Scientist: The target is an mRNA interferase from Microbacteriaceae, possibly just one domain of it: MISRGDICWADLGPVIDHAPAKRRPVVVVQSDIFTHTSIGTIVVVAMSSKLGRARLRGTVFVPKSISGLERDSMVVPTEIITVDRSRMGQPVGRLPRPLLDELDAGLRLVLNL

The starting design is an antibody Fv: VH: EVKLVESEGGLVQPGSSMKFSCTASGFTMNYYQMAWVRQVPGKGLEWVANINPPGAETDYLDSLKSRFIISRDNAKNILYLQMSSLKSEDTATYYCARATNNFDFTYWGQGTTLTVSS VL: DIVMTQSQKFMSTSVGDRVSVTCKASQNIDGFLAWYQQKPGQSPKALIYSASRRYSGVPDRFTGSGSGTDFTLTINNVQSEDLAYFCQQSPSVVPTFGGGTKLEIK

Predicted complex (target, then binder):
């Protein structure tokens, strides 16, 4: 069951013929009270292995030992995406509480909350 | 308990070099932005430098970036500040700080004093 | 750089008083302002983030308010250990501090 703070692969590309356009790791940020319903979409934040994105205020560094990904990554809170459930994979990792707290701070910054 | 302890300060002559270390305990340092902030006697607080969790990106006060180098050793939980070509205006108490990714300085060390005087 | 101005460097007050410390930013910073306290011989201590949110363990006699360019730290029931207060803007890549406001306790 997908829950807030989970790291998943998501197919974010346009649907073009027979190939998924782009597959990216994401962190689930949608509240569980929404995700654990029949709602067809999940709000996520994209991750990037391009560590130069650390210059972006509010980004969160996630070591590969935590993420379950092949490379160290950044969670990029300016890249908020709504993803259809059918384009989401099962969780491959989960943010520990300290990093989820940093992501919450980054989202508050980006969204002025 | 989050704790940050800076190495001993000192009195040096202009043009000298010095390196401060800061030992972190009570948290996983490699998850956090780390920073140096200084307090100049008779003046307020002045940000010196930040370093991101992996140590891949650093930022400096523009006037200092040719002379100061921030670095970190995450395996040892130590933050460093290498200072070269020191000037009398670098005389200050230097604080190690843990920062959020929004540059809120949530925890501060006890401070270490550098005096640059002929 | 964003200049943070604390127009009063010193404020006279007495134990038990209510005091307001002001801070002005040279441009809009929304609500992203932090407040720090510094007691004599000690390092700064974080009090407030995001203009009005207290860190855990900070007494509720400290109240932050404001947005945009004008911010206030209100201190109720001033105590003899309340000494210096600094504001700091968070959102810029160059963090900057106000010059500080020192309470002179009578």

How does it sit?

Colleague: All structures and binding effects here are computed, not measured. Numbering is sequential along each chain, with H: and L: marking heavy and light residues, and target residues unprefixed.

CDR-H1 and CDR-H2 cover a hydrophobic patch of F61, P63, I66 and L99, and H:E57 forms a salt bridge with R55. CDR-H3 lies between the G58 loop and the helix carrying E102 and A105. The CDR-L3 backbone hydrogen-bonds to R57, while CDR-L1 rests near L109 and N112. This design is our first template.

Scientist: The first round is H:P54V/L:D30G/L:F32K/L:P91M. H:P54 touches F61, L:D30 touches N112, L:F32 lies against R108, L109 and N112, and the L:P91 backbone bonds to R57. Does this make the association less stable?

Colleague: Yes, far less stable in the prediction, with no reliable placement of the antibody. Lysine near R108 may swap hydrophobic packing for repulsion, but no substitution can be blamed individually.

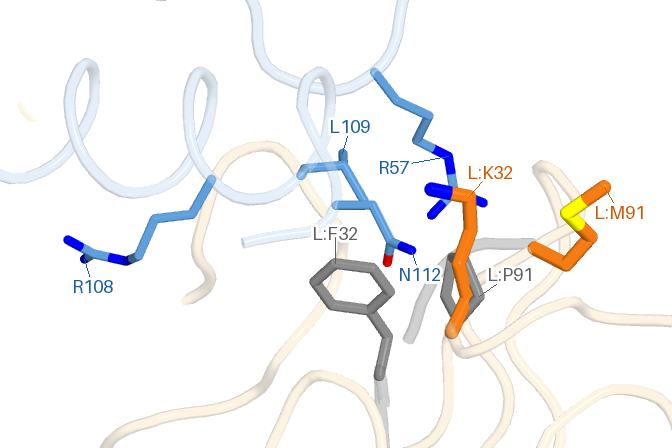
L:F32K and L:P91M beside R57, R108, L109 and N112, with old side chains gray, new ones orange and target residues blue. These views use one predicted model apiece and draw its polar contacts as dashes; a bond that most other predictions lack is treated as absent in the text.

Scientist: Next is H:P54L/H:E57M/H:N101Y/L:S92D. H:P54 meets F61, and H:E57 meets A54 and R55. H:N101 hydrogen-bonds with G58, T59 and E102, and the L:S92 backbone with R57. How does the variant compare with the template?

Colleague: Its predicted affinity falls far short, and the pose is uncertain. Methionine cannot keep the salt bridge and tyrosine may crowd the G58 loop, though these effects are not separated.

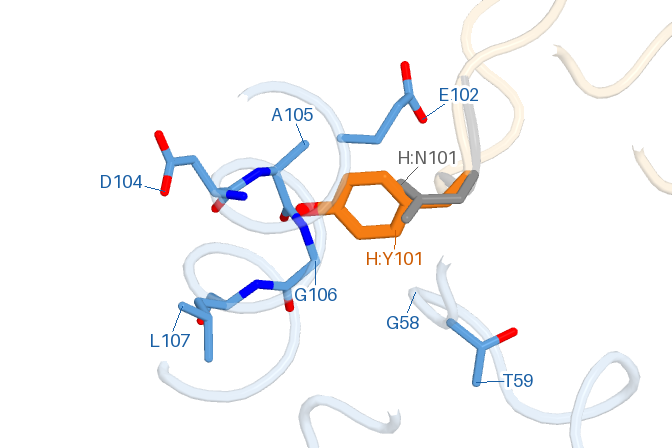
H:N101Y laid onto the earlier pose, near G58, T59, E102 and A105.

Scientist: Take H:N101L alone, replacing the asparagine that bonds to the backbone of G58, T59 and E102. Is it likely to gain or lose affinity?

Colleague: Likely to lose a great deal, with no dependable pose. Leucine gives up the side-chain hydrogen bonds, and its forked end may fit poorly between loop and helix.

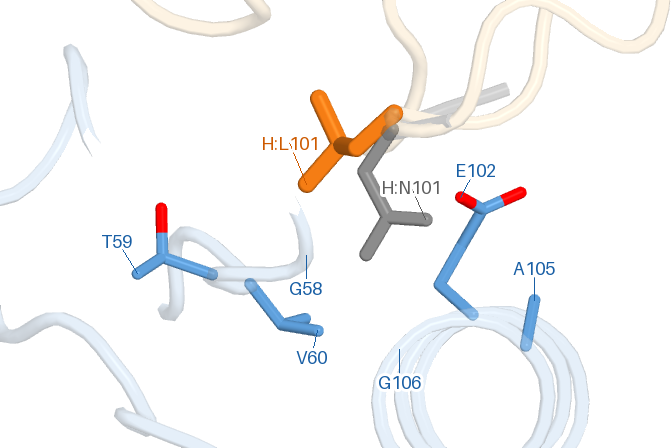
H:N101L among G58, T59, E102 and A105.

Scientist: In L:P91Y, the outgoing proline bonds to R57 through its backbone. Is this a poorer binder?

Colleague: No, it is predicted to be far better and becomes the template. The backbone bond remains, H:N102 and L:F32 now contact R57, and H:F103 reaches R55, although a few heavy-chain contacts go. Tyrosine adds no direct contact, so I infer that replacing the rigid proline lets the loops settle around R57.

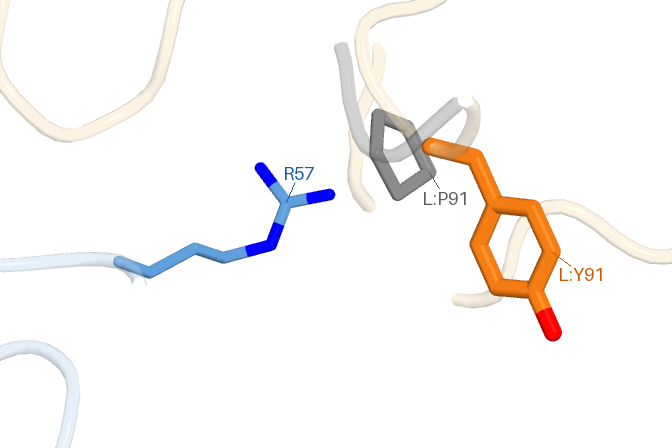
L:P91Y at R57, with the old binder laid onto the new pose.

Scientist: Now H:Y31L/H:N50T/H:N52T/L:F32L. H:Y31 covers P63, P96 and L99, L:F32 touches R57, and neither asparagine has a steady partner. Stronger, weaker or no change?

Colleague: Weaker, by prediction. H:L31 meets P63, I66 and L99, H:T52 reaches A54, L:L32 turns to L109, and H:T50 makes no lasting contact. H:E57 regains its salt bridge, but the H:N102 bond to R57 goes. Losing the aromatic rings may matter, though neither loss is isolated.

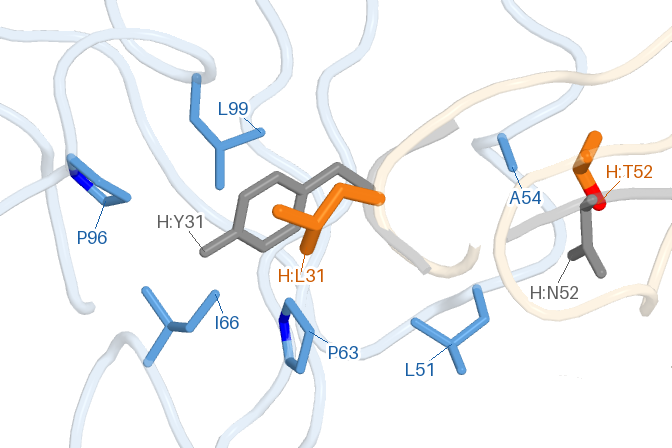
H:Y31L and H:N52T near A54, P63, I66, P96 and L99.

Scientist: L:S90 also offers its backbone to R57. Does L:S90N destabilize the association?

Colleague: Yes, the modelled association is less stable. The backbone bond survives and the heavy chain adds contacts, but L:F32 leaves R57. The larger side chain may disturb the arrangement around that arginine.

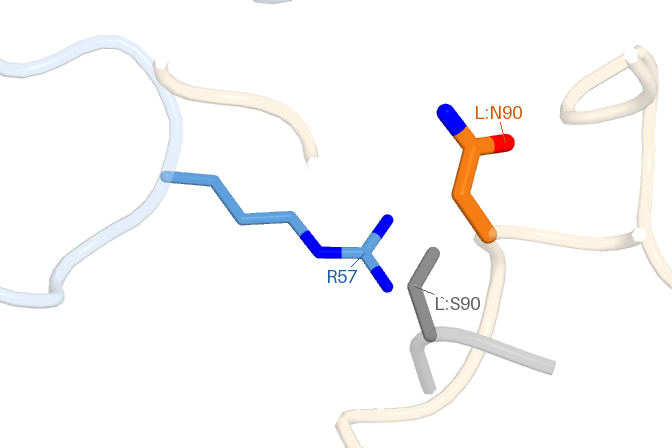
L:S90N next to R57.

Scientist: Consider H:M29F/H:N101V. H:M29 has no steady target contact, while H:N101 bonds to the backbone of G58, T59 and E102. How does its affinity compare?

Colleague: It is predicted to outperform the template, and replaces it. The pose shifts: H:V101 nestles against G58, E102 and A105, with a backbone bond to E102, while H:Y31 gains I66 and H:F103 leaves R55 and R57. Compact valine may fit where leucine did not. However, H:F29 could contribute from within the antibody despite lacking a steady target contact, so the pair shares the credit.

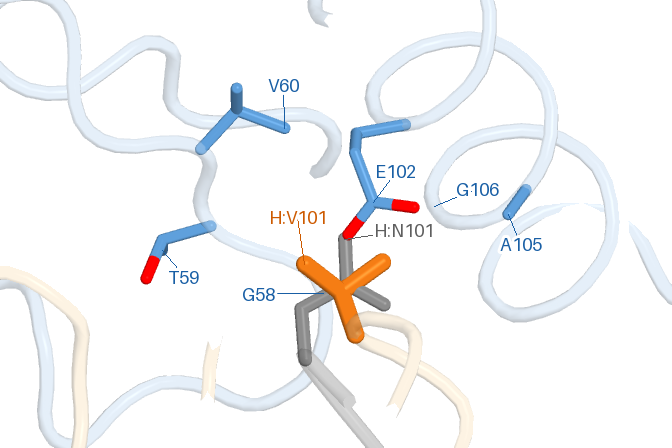
H:N101V between G58, E102 and A105.

Scientist: H:E57 now lies against A54 and R55, salt-bridging the latter. Would H:E57D gain or lose affinity?

Colleague: Likely neither, so the template stays. Aspartate touches G52 and bonds to the R55 backbone, and neighboring residues reach L51. These contacts may offset the lost salt bridge.

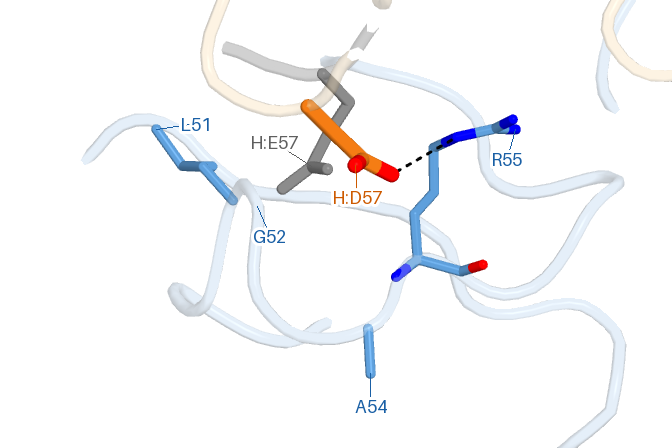
H:E57D near L51, G52, A54 and R55.

Scientist: Next comes H:Y31F/H:V101D/L:F32L/L:S92Q. H:Y31 spans P63, I66, P96, P98 and L99, and H:V101 meets G58, E102 and A105. L:F32 covers L109 and N112, and L:S92 grazes R57. Is this a poorer binder?

Colleague: Yes, predicted to be much poorer, without a trustworthy pose. Aspartate would put a negative charge in a snug site beside E102, a plausible cause that this combination cannot confirm.

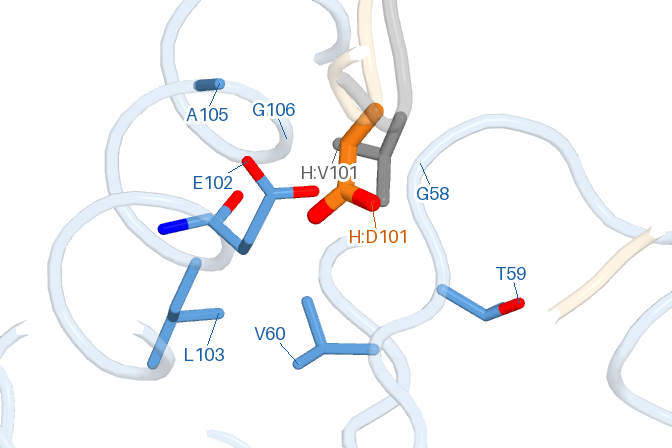
H:V101D laid onto the earlier pose, near G58, E102 and A105.

Scientist: And H:Y31V alone, where tyrosine spans that patch from P63 to L99? Stronger, weaker or unchanged?

Colleague: A weaker binder is predicted. Valine keeps P63 and L99 but misses I66, P96 and P98, suggesting that this broad hydrophobic surface needs a side chain with more reach.

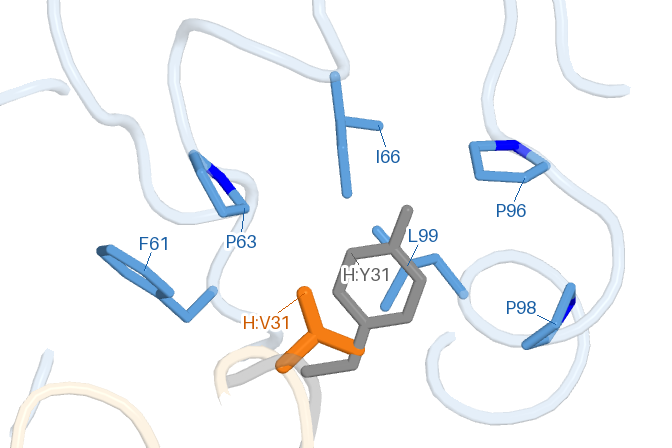
H:Y31V facing P63, I66, P96, P98 and L99.

Scientist: H:F103W/H:T106K replaces residues that currently have no steady target contact. Does the association become less stable?

Colleague: No, computed stability is about the same, and the template stands. H:W103 reaches R55 and R57, and H:N102 bonds to R57, while H:K106 finds no partner. H:E57 loses its contacts, including the salt bridge, perhaps cancelling those gains.

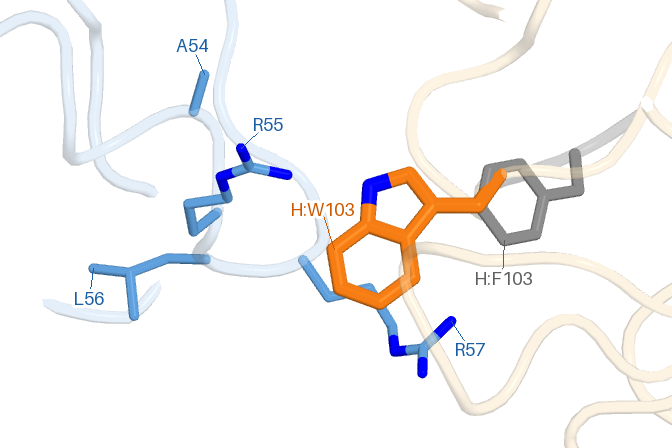
H:F103W beside R55 and R57.

Scientist: Now H:N52P/H:E57D/H:T58A/H:F103W. H:N52 skims A54, H:E57 holds A54 and R55, and the others lack steady contacts. How does this compare?

Colleague: It exceeds the template in predicted affinity and is carried forward. H:P52 rests on A54, H:D57 salt-bridges R55, H:W103 lies against R57, and L:S92 regains its backbone bond there. H:A58 has no steady contact. Proline may shape CDR-H2 so that both arginines can be engaged together, but its role is not isolated.

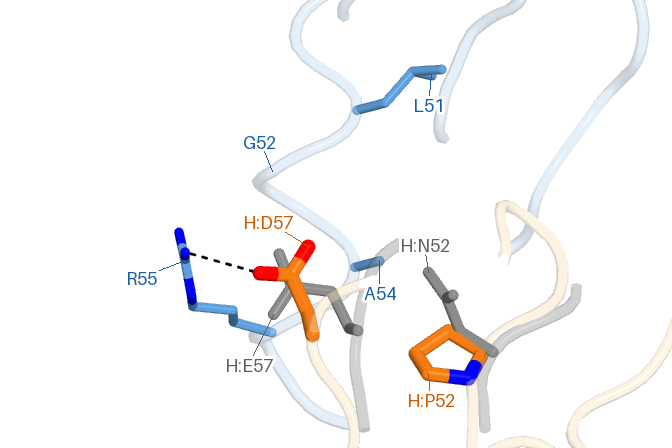
H:E57D and H:N52P near G52, A54 and R55.

Scientist: H:N102 bonds to the A105 backbone and sits against A105 and L109. Is H:N102R likely to gain or lose affinity?

Colleague: Affinity probably holds, and we keep asparagine. Arginine only brushes R57, A105 and L109. L:D30 leaves N112 and H:V101 loses its bond to E102, while H:P54 gains L51. The contacts do not explain why so little changes.

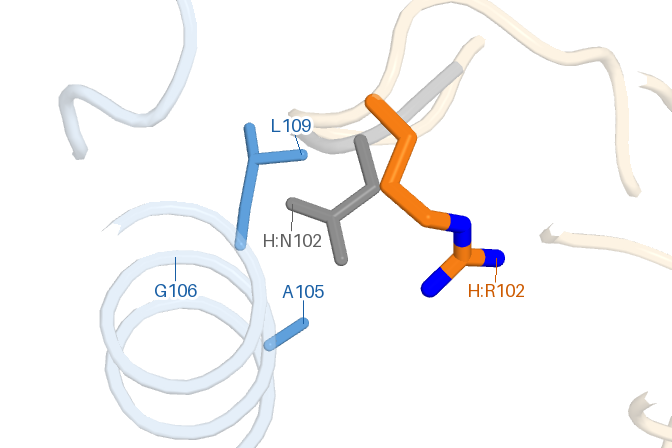
H:N102R near A105, G106 and L109.

Scientist: H:N30 only grazes F61 and P63. Is H:N30E a poorer binder?

Colleague: No, it is predicted to be equivalent and is not adopted. Glutamate leans on P63 without finding a charged partner, as might suit a tolerant position at the rim.

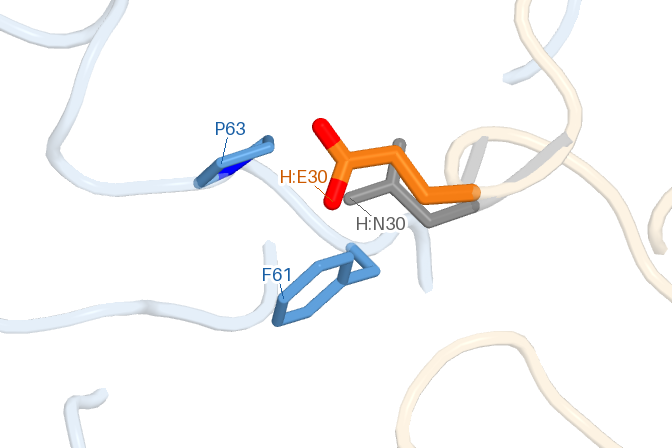
H:N30E beside F61 and P63.

Scientist: Take H:N30R/L:D30Y/L:Y49F/L:S92I. H:N30 skims F61 and P63, L:D30 hydrogen-bonds to N112, framework residue L:Y49 brushes R108, and the L:S92 backbone bonds to R57. Stronger, weaker or unchanged?

Colleague: Much weaker in the model. H:R30 touches P63 and bonds to S65, but L:Y30 and L:F49 have no steady contacts, and L:I92 hardly reaches R57. The lost light-chain bonds may contribute, though the N112 bond also disappeared with H:N102R at little predicted cost.

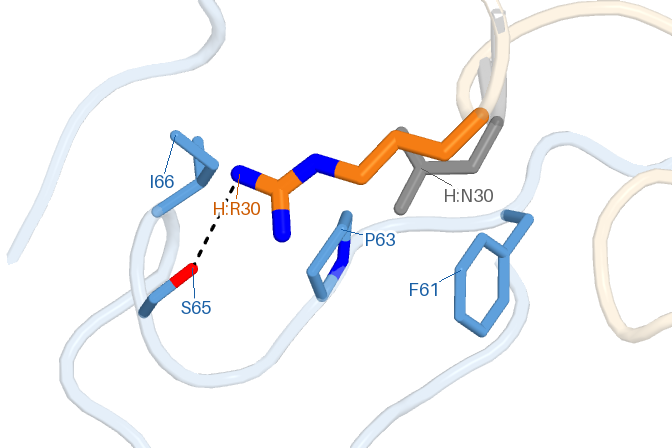
H:N30R near F61, P63, S65 and I66.

Scientist: Which design comes out best?

Colleague: The one carrying H:M29F/H:N52P/H:E57D/H:T58A/H:N101V/H:F103W/L:P91Y. It has a confidently modelled interface and far better predicted binding than the start.

Its sequence is: VH: EVKLVESEGGLVQPGSSMKFSCTASGFTFNYYQMAWVRQVPGKGLEWVANIPPPGADADYLDSLKSRFIISRDNAKNILYLQMSSLKSEDTATYYCARATVNWDFTYWGQGTTLTVSS VL: DIVMTQSQKFMSTSVGDRVSVTCKASQNIDGFLAWYQQKPGQSPKALIYSASRRYSGVPDRFTGSGSGTDFTLTINNVQSEDLAYFCQQSYSVVPTFGGGTKLEIK

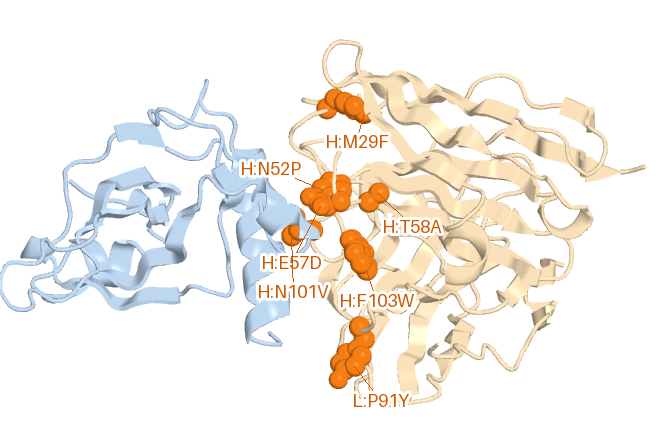
The final complex, with the target pale blue, the binder pale orange and side chains that differ from the start as orange spheres.

Scientist: What does this target want from a binder?

Colleague: The predictions favor enclosing R57 with the backbone of L:S90, L:Y91 and L:S92. Tyrosine at L:91 is the clearest single gain, and small serine is preferred to asparagine at L:90. They also favor a large ring at H:31 across the P63 to L99 patch, and a compact, uncharged residue at H:101 between G58 and the helix.

Supported only in combination are H:P52 on A54, an acid at H:57 for R55, and H:W103 against R57. H:P53 and H:P54 on F61, and L:F32 on L109, persist but are never varied alone. H:30 and H:102 appear more forgiving.

The predictions argue against shrinking H:Y31 or placing leucine at H:101, and less directly against tyrosine or aspartate there. They also caution against extending toward one arginine at the expense of the other.